# A minibinder against nitroimidazole reductase NimA

The binder covers a surface of *Chitinophaga* NimA formed by helices, a long proline-rich loop and small stretches of strand. NimA belongs to the pyridoxamine 5'-phosphate oxidase superfamily. Every structure and binding effect described here is predicted by computation, not measured.

Target sequence: MLGNLLPEQIEDILTRHVTGRIGCTDGQQPYIVPVSYAYNGTYLVAHSKPGLKIDIMRKNAAVCFEVDEIDDLVNWRSVLVRGRYQEVTDPREKYYLMKFLVGHLQQYHASELAVLNEMSKGLDIQGEAPPIIRPIVFKITVIEKTGRYEKGMTGHGMAES

Starting binder: QRRREREREEREVEEWFRDPRLGEDAWILAFFFDDDETGIVLDDLGFDDEEKRLWRLAVKIARRKYFQ

Computed backbone of the complex, before any changes:
């Protein structure tokens, strides 16, 4: 069976995950990459190292965001968000949103060190001592949320959420 | 002597990371914010200029322990 997710199912999926995919473009060619995030019921908060996706979104704030749960070929659900990139530059707001984002990540990791390692992945921290891990923090303000699902049987007898 | 001074500095860092104005998340401020950003946040939290100076010293010590 194929169908549309109910609003509460969309909210639940957005809340339960820490990784999704951002789609962006500054022209004709689309760009899509994974991002670490948290959803507060109103907007998404994410962090990123500097790079191409940030450069693109600074030029064109129109973005989409996708998160899914795929059990197998006939059992999956997917959420699509249409929204806008809003970079957080005020240090007070950045601190508040970082606390929210880190709190969400800690639900999957028990220690401060594990979160530090996650947020520093891909950064070269050799050289100048001591370096600062300075992620870019941003919101995705939500214009529209939609969700799709497929529900079939694979002989596993998986429970429905 | 130098070992004893280092141990004292480490205890001071631990005390600052438990300041109730920062709560359990002091390490976020320590590792993800530069000195200018930190100053703005600490002002908002009610730290005075000497407390901010001591905080910046404590952060330098903490970063060296993590990023060896």

Each candidate mutates the template, the best binder so far, and is compared with it. Residues numbered above 68, along with His47, belong to the target; all others belong to the binder.

## Helix 2 and the target's helical face

What happens with tyrosine in place of Trp27, arginine in place of Phe31, glutamate in place of Ile40 and aspartate in place of Glu50?

Prediction: Binding is about unchanged, so the template stays. The pose shifts, and Tyr27 lacks tryptophan's contacts with target Val102, Glu112 and Leu116. Arg31 trades Leu116 for Pro135, Glu40 keeps Pro91 but loses Arg92, and position 50 stays off the interface. New hydrogen bonds from binder Glu24 and Asp25 may compensate.

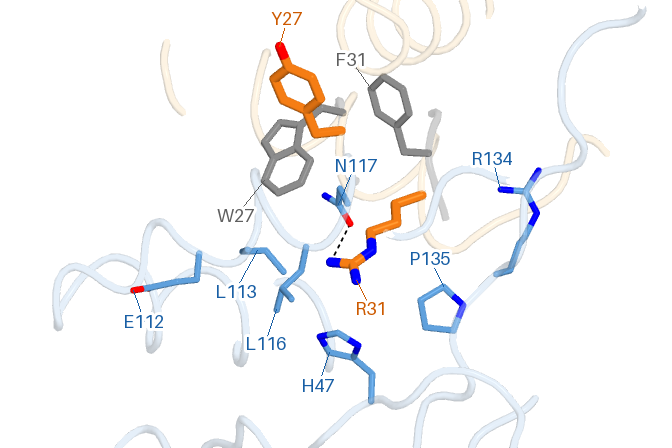
Arg31 and Tyr27 near target Leu116, Arg134 and Pro135, with old side chains gray, new ones orange and target residues blue. Each close-up shows one of several predicted models, with close polar atoms joined by dashes; the text counts only contacts that most of the models share.

What about glutamate in place of Ile28 and lysine in place of Leu29?

Prediction: This candidate is expected to be a much weaker binder, and its placement is uncertain. In the template, both residues rest on target Tyr95, and Ile28 also meets Met98, Lys99 and Val102. Burying charges on this largely greasy patch is probably costly.

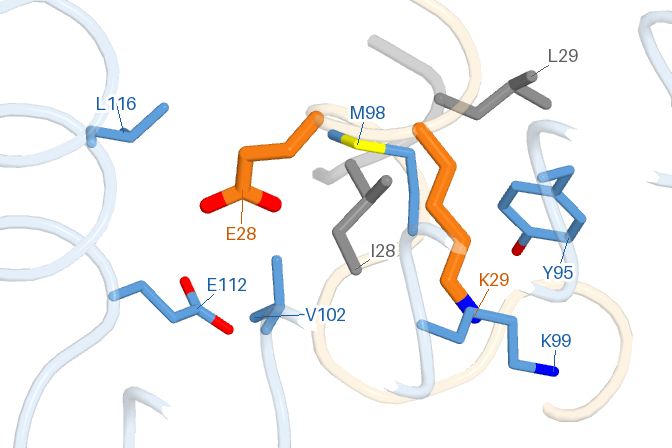
Glu28 and Lys29, overlaid on the earlier pose, near target Tyr95, Met98 and Val102.

How does glutamate in place of Arg21 fare?

Prediction: A predicted gain makes this the new template. Neither side chain holds a steady target contact, but the pose shifts and binder Asp25 gains a salt bridge to Lys99 and a hydrogen bond to Tyr95. Reversing the charge near Lys99 may help indirectly.

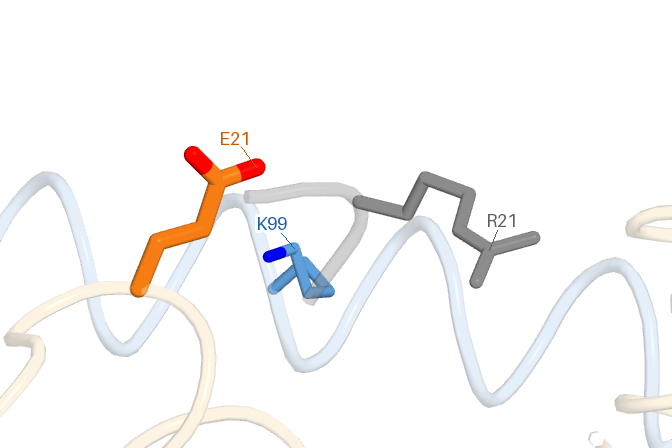
Glu21 and target Lys99, with the old binder overlaid on the new pose.

What follows from aspartate in place of Glu21, threonine in place of Glu24, alanine in place of Ile28 and glutamate in place of Phe67?

Prediction: The predicted loss is large. Asp21 remains out of contact, and Thr24 preserves the contacts with target Val102 and Gln106. Ala28 loses isoleucine's packing, however, and Glu67 leaves Ile125 and only grazes Pro130. Lost hydrophobic contact is a plausible cause.

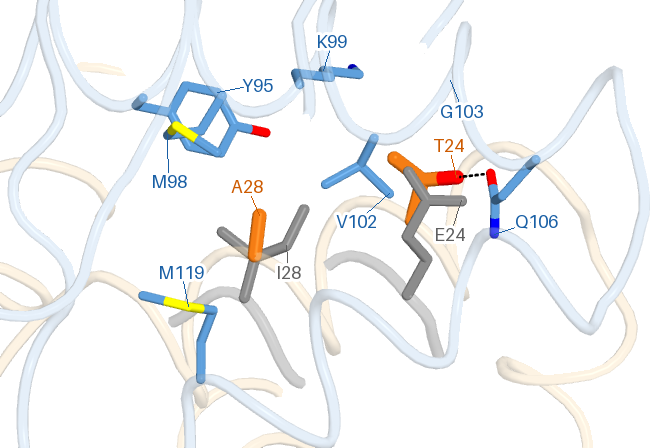
Thr24 and Ala28 near target Met98, Val102 and Gln106.

What does phenylalanine in place of Ile28 do?

Prediction: Expect a weaker binder. The ring retains target Tyr95, Met98 and Lys99 but exchanges Val102 for Leu116, while binder Glu24, Asp25 and Phe31 each lose packing. The site seems to select for shape as well as hydrophobicity.

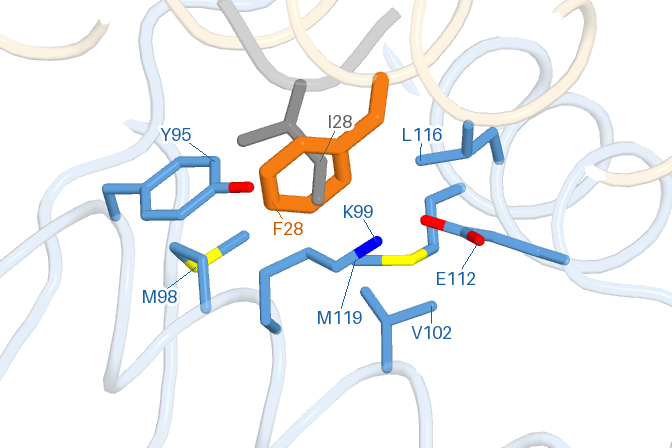
Phe28 among target Tyr95, Met98, Val102 and Leu116.

## The target's loop and the interface rim

What comes of tyrosine in place of both Arg63 and Phe67, on helix 4?

Prediction: The candidate is expected to be a stronger binder and becomes the template. Arg63 has no steady contact in the outgoing template, whereas Tyr63 lies against target Ala129, Pro130 and Pro131 and hydrogen-bonds to Arg134. Tyr67 moves from Ile125 to Ala129 and bonds to the Glu128 backbone. Rings with hydroxyls plausibly suit a loop of prolines and exposed backbone, though neither mutation is tested alone.

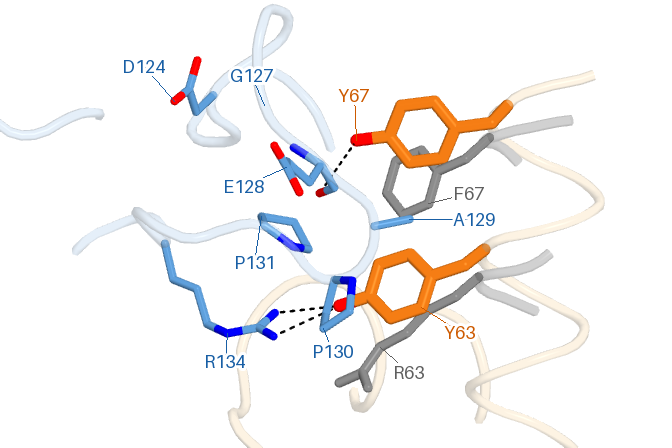
Tyr63 and Tyr67 beside the target loop, including Glu128, Pro130 and Arg134.

What is the effect of tyrosine in place of Trp27 alone?

Prediction: No clear change is predicted, and tryptophan stays. Either ring rests on target Leu116, so the smaller one seems sufficient.

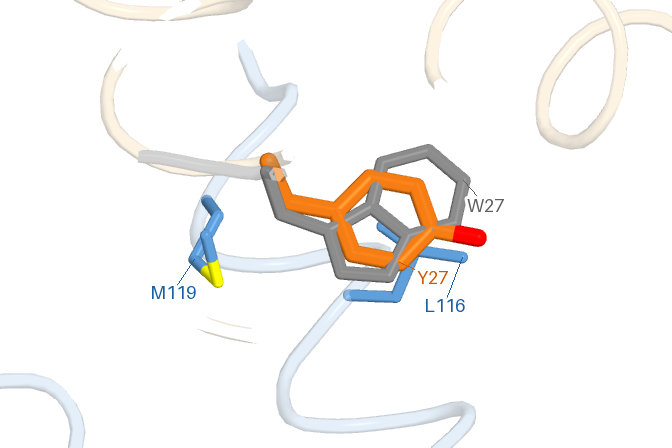
Tyr27 near target Leu116 and Met119.

How does helix 3 respond to isoleucine in place of Thr38 and phenylalanine in place of Leu45?

Prediction: Predicted binding holds level, and neither mutation is kept. Position 38 stays clear of the target, while Phe45 leans on Tyr95 as leucine does, apparently gaining little from its bulk.

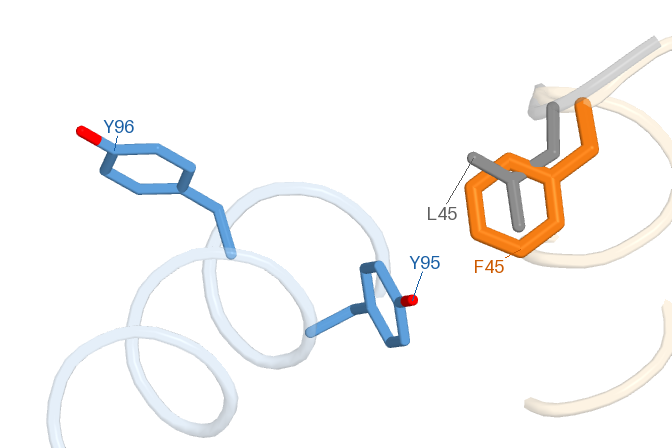
Phe45 beside target Tyr95 and Tyr96.

What about isoleucine in place of Ala30 and aspartate in place of Glu37?

Prediction: A much weaker binder is expected. Yet Ile30 keeps the backbone hydrogen bond to target Arg134, and Asp37 still touches Pro91 and pairs with Lys94. Elsewhere, binder Tyr63 loses its bond to Arg134 and Tyr66 leaves Ser120, but the contacts do not clearly explain so large a drop.

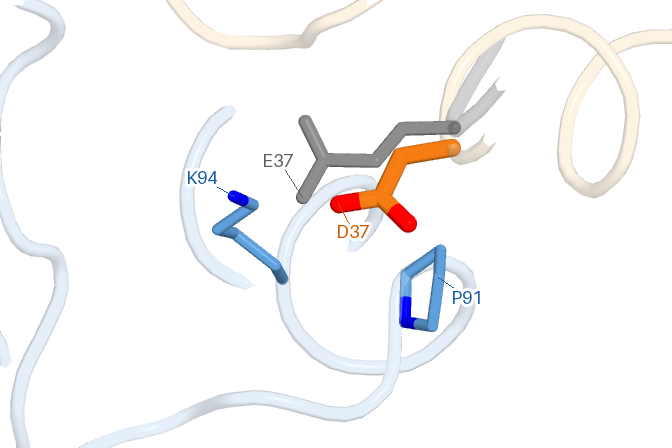
Asp37 with target Pro91 and Lys94.

## The central patch and its flanks

What happens with alanine in place of Ile28 and glycine in place of Asp44?

Prediction: The result is a large predicted loss. Ala28 gives up target Met98, Lys99 and Val102 and merely brushes Met119. Gly44 loses the hydrogen bond to Tyr96 and most contact with Arg92. Both truncations may contribute, and glycine can also loosen a helix.

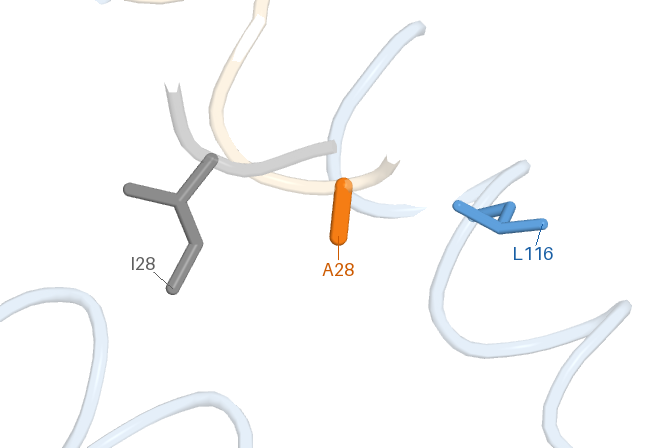
Ala28 and target Leu116, with the old binder overlaid on the new pose.

How about glutamine in place of Glu24, tyrosine in place of Trp27, lysine in place of Ile28 and phenylalanine in place of Tyr63?

Prediction: Predicted binding falls sharply. Neutral Gln24 loses the salt bridge to target Lys99, and Lys28 retains only Val102. Phe63, lacking a hydroxyl, loses the bond to Arg134 and touches only Pro130. Tyr27 stays on Leu116 and makes little difference alone, which points toward the other mutations.

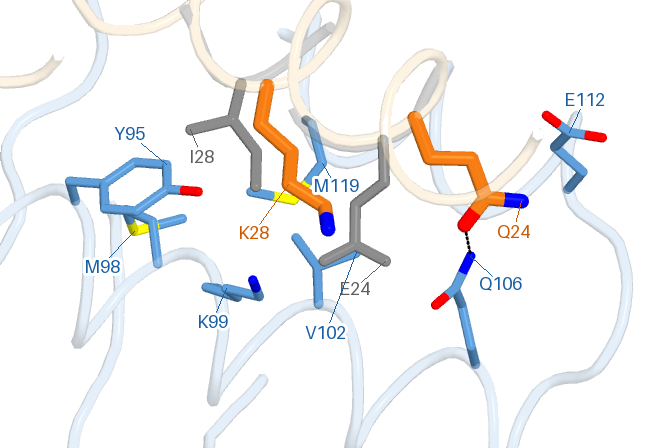
Lys28 and Gln24 near target Met98, Lys99 and Val102.

What does asparagine in place of Phe32 do?

Prediction: The candidate is expected to bind far more weakly, with no reliable docking position. In the template, Phe32 sits in a pocket of target His47, Met98, Met119, Pro135 and Val137. A small polar amide probably cannot fill this mostly nonpolar space.

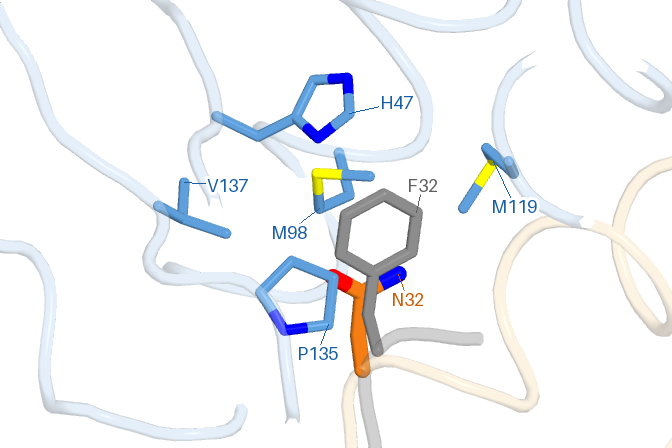
Asn32 with target His47, Met98, Met119, Pro135 and Val137.

What results from leucine in place of Trp27, threonine in place of Phe32, valine in place of Asp44 and leucine in place of Tyr66?

Prediction: A steep loss is predicted. Thr32 leaves the pocket and touches only target Lys94, while Val44 keeps Arg92 but cannot hydrogen-bond to Tyr96. Leu27 adds Leu113 to its Leu116 contact, and Leu66 moves from Ser120 to Leu116. The vacated pocket is a likely cause, given the asparagine result.

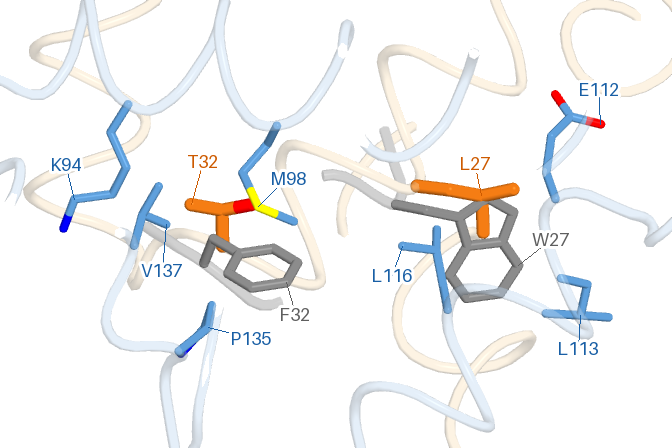
Thr32 and Leu27 near target Lys94, Met98 and Leu116.

What follows from phenylalanine in place of Leu29, serine in place of Asp34, histidine in place of Asp44 and leucine in place of Ile61?

Prediction: This is expected to be a stronger binder, and all four mutations enter the template. Phe29 settles against target Tyr95, which leucine only skims. His44 keeps the Arg92 contact and the Tyr96 hydrogen bond, and adds packing against Tyr96. Position 34 still just grazes Arg134, and position 61 stays out of contact. The new rings may explain the gain, but neither is isolated.

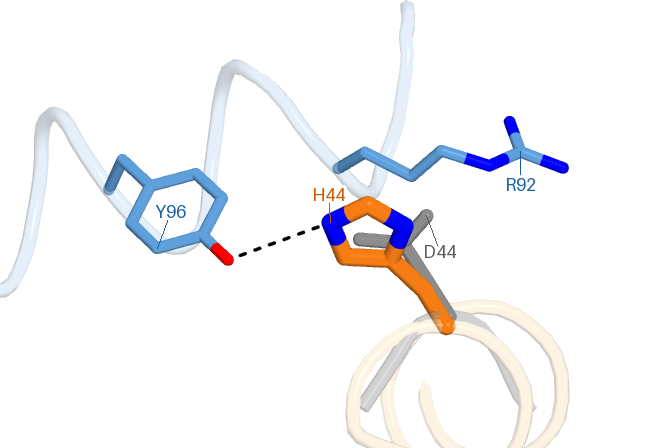
His44 beside target Arg92 and Tyr96.

What about asparagine in place of Asp25, arginine in place of Phe32, proline in place of Glu37 and tryptophan in place of Tyr63?

Prediction: The predicted loss is severe, and the pose cannot be trusted. The mutations remove the acids that pair with target Lys99 and Lys94, put a charge at the pocket position and enlarge the ring facing the loop. Any of these could contribute.

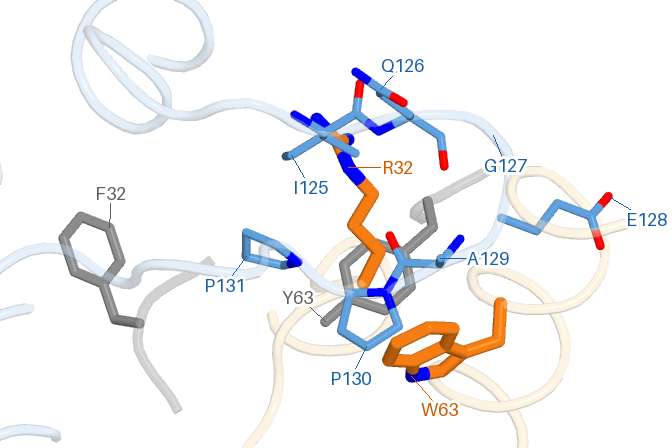
Arg32 and Trp63, overlaid on the earlier pose, with target loop residues Ile125 to Pro131.

How does tyrosine in place of Trp27 fare on this template?

Prediction: Binding is expected to be about the same, so tryptophan remains. Both rings again lie against target Leu116.

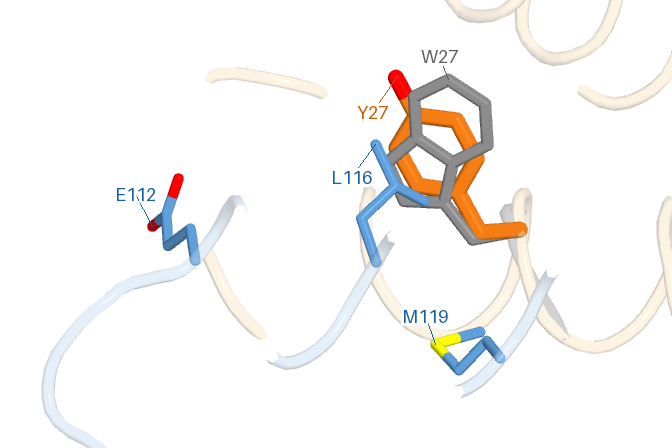
Tyr27 near target Glu112, Leu116 and Met119.

## What this target wants

The best design carries Glu21, Phe29, Ser34, His44, Leu61, Tyr63 and Tyr67. It is expected to be a much stronger binder than the starting design, and its interface is modelled with confidence.

Final binder: QRRREREREEREVEEWFRDPELGEDAWIFAFFFSDDETGIVLDHLGFDDEEKRLWRLAVKLAYRKYYQ

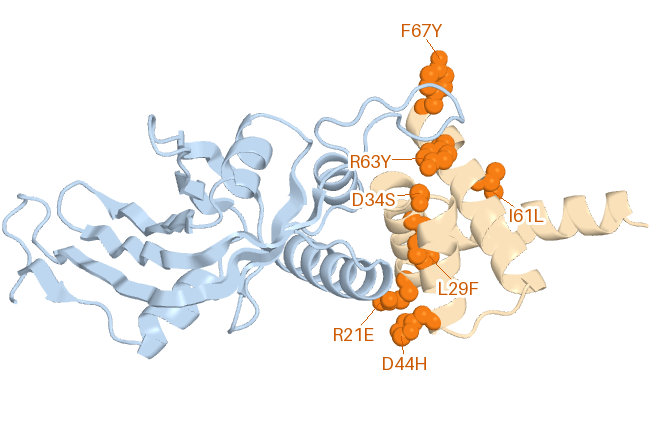
The final complex, with the target pale blue, the binder pale orange and side chains that differ from the start as orange spheres.

The predictions favor a hydrophobic centre on binder helix 2: phenylalanine at 32 in the pocket lined by target Met98 and Met119, and isoleucine at 28 against Met98 and Val102. Around it, they favor acids at 24, 25 and 37 facing Lys99 and Lys94, with glutamate nearby at 21. The better designs also place rings at 29 and 44 against Tyr95 and Tyr96, and tyrosines at 63 and 67 along the loop, although these arrive in combinations. Position 27 accepts tryptophan or tyrosine.

The predictions argue against small, polar or charged side chains at 28 and 32, phenylalanine at 28, and isoleucine at 30 combined with aspartate at 37.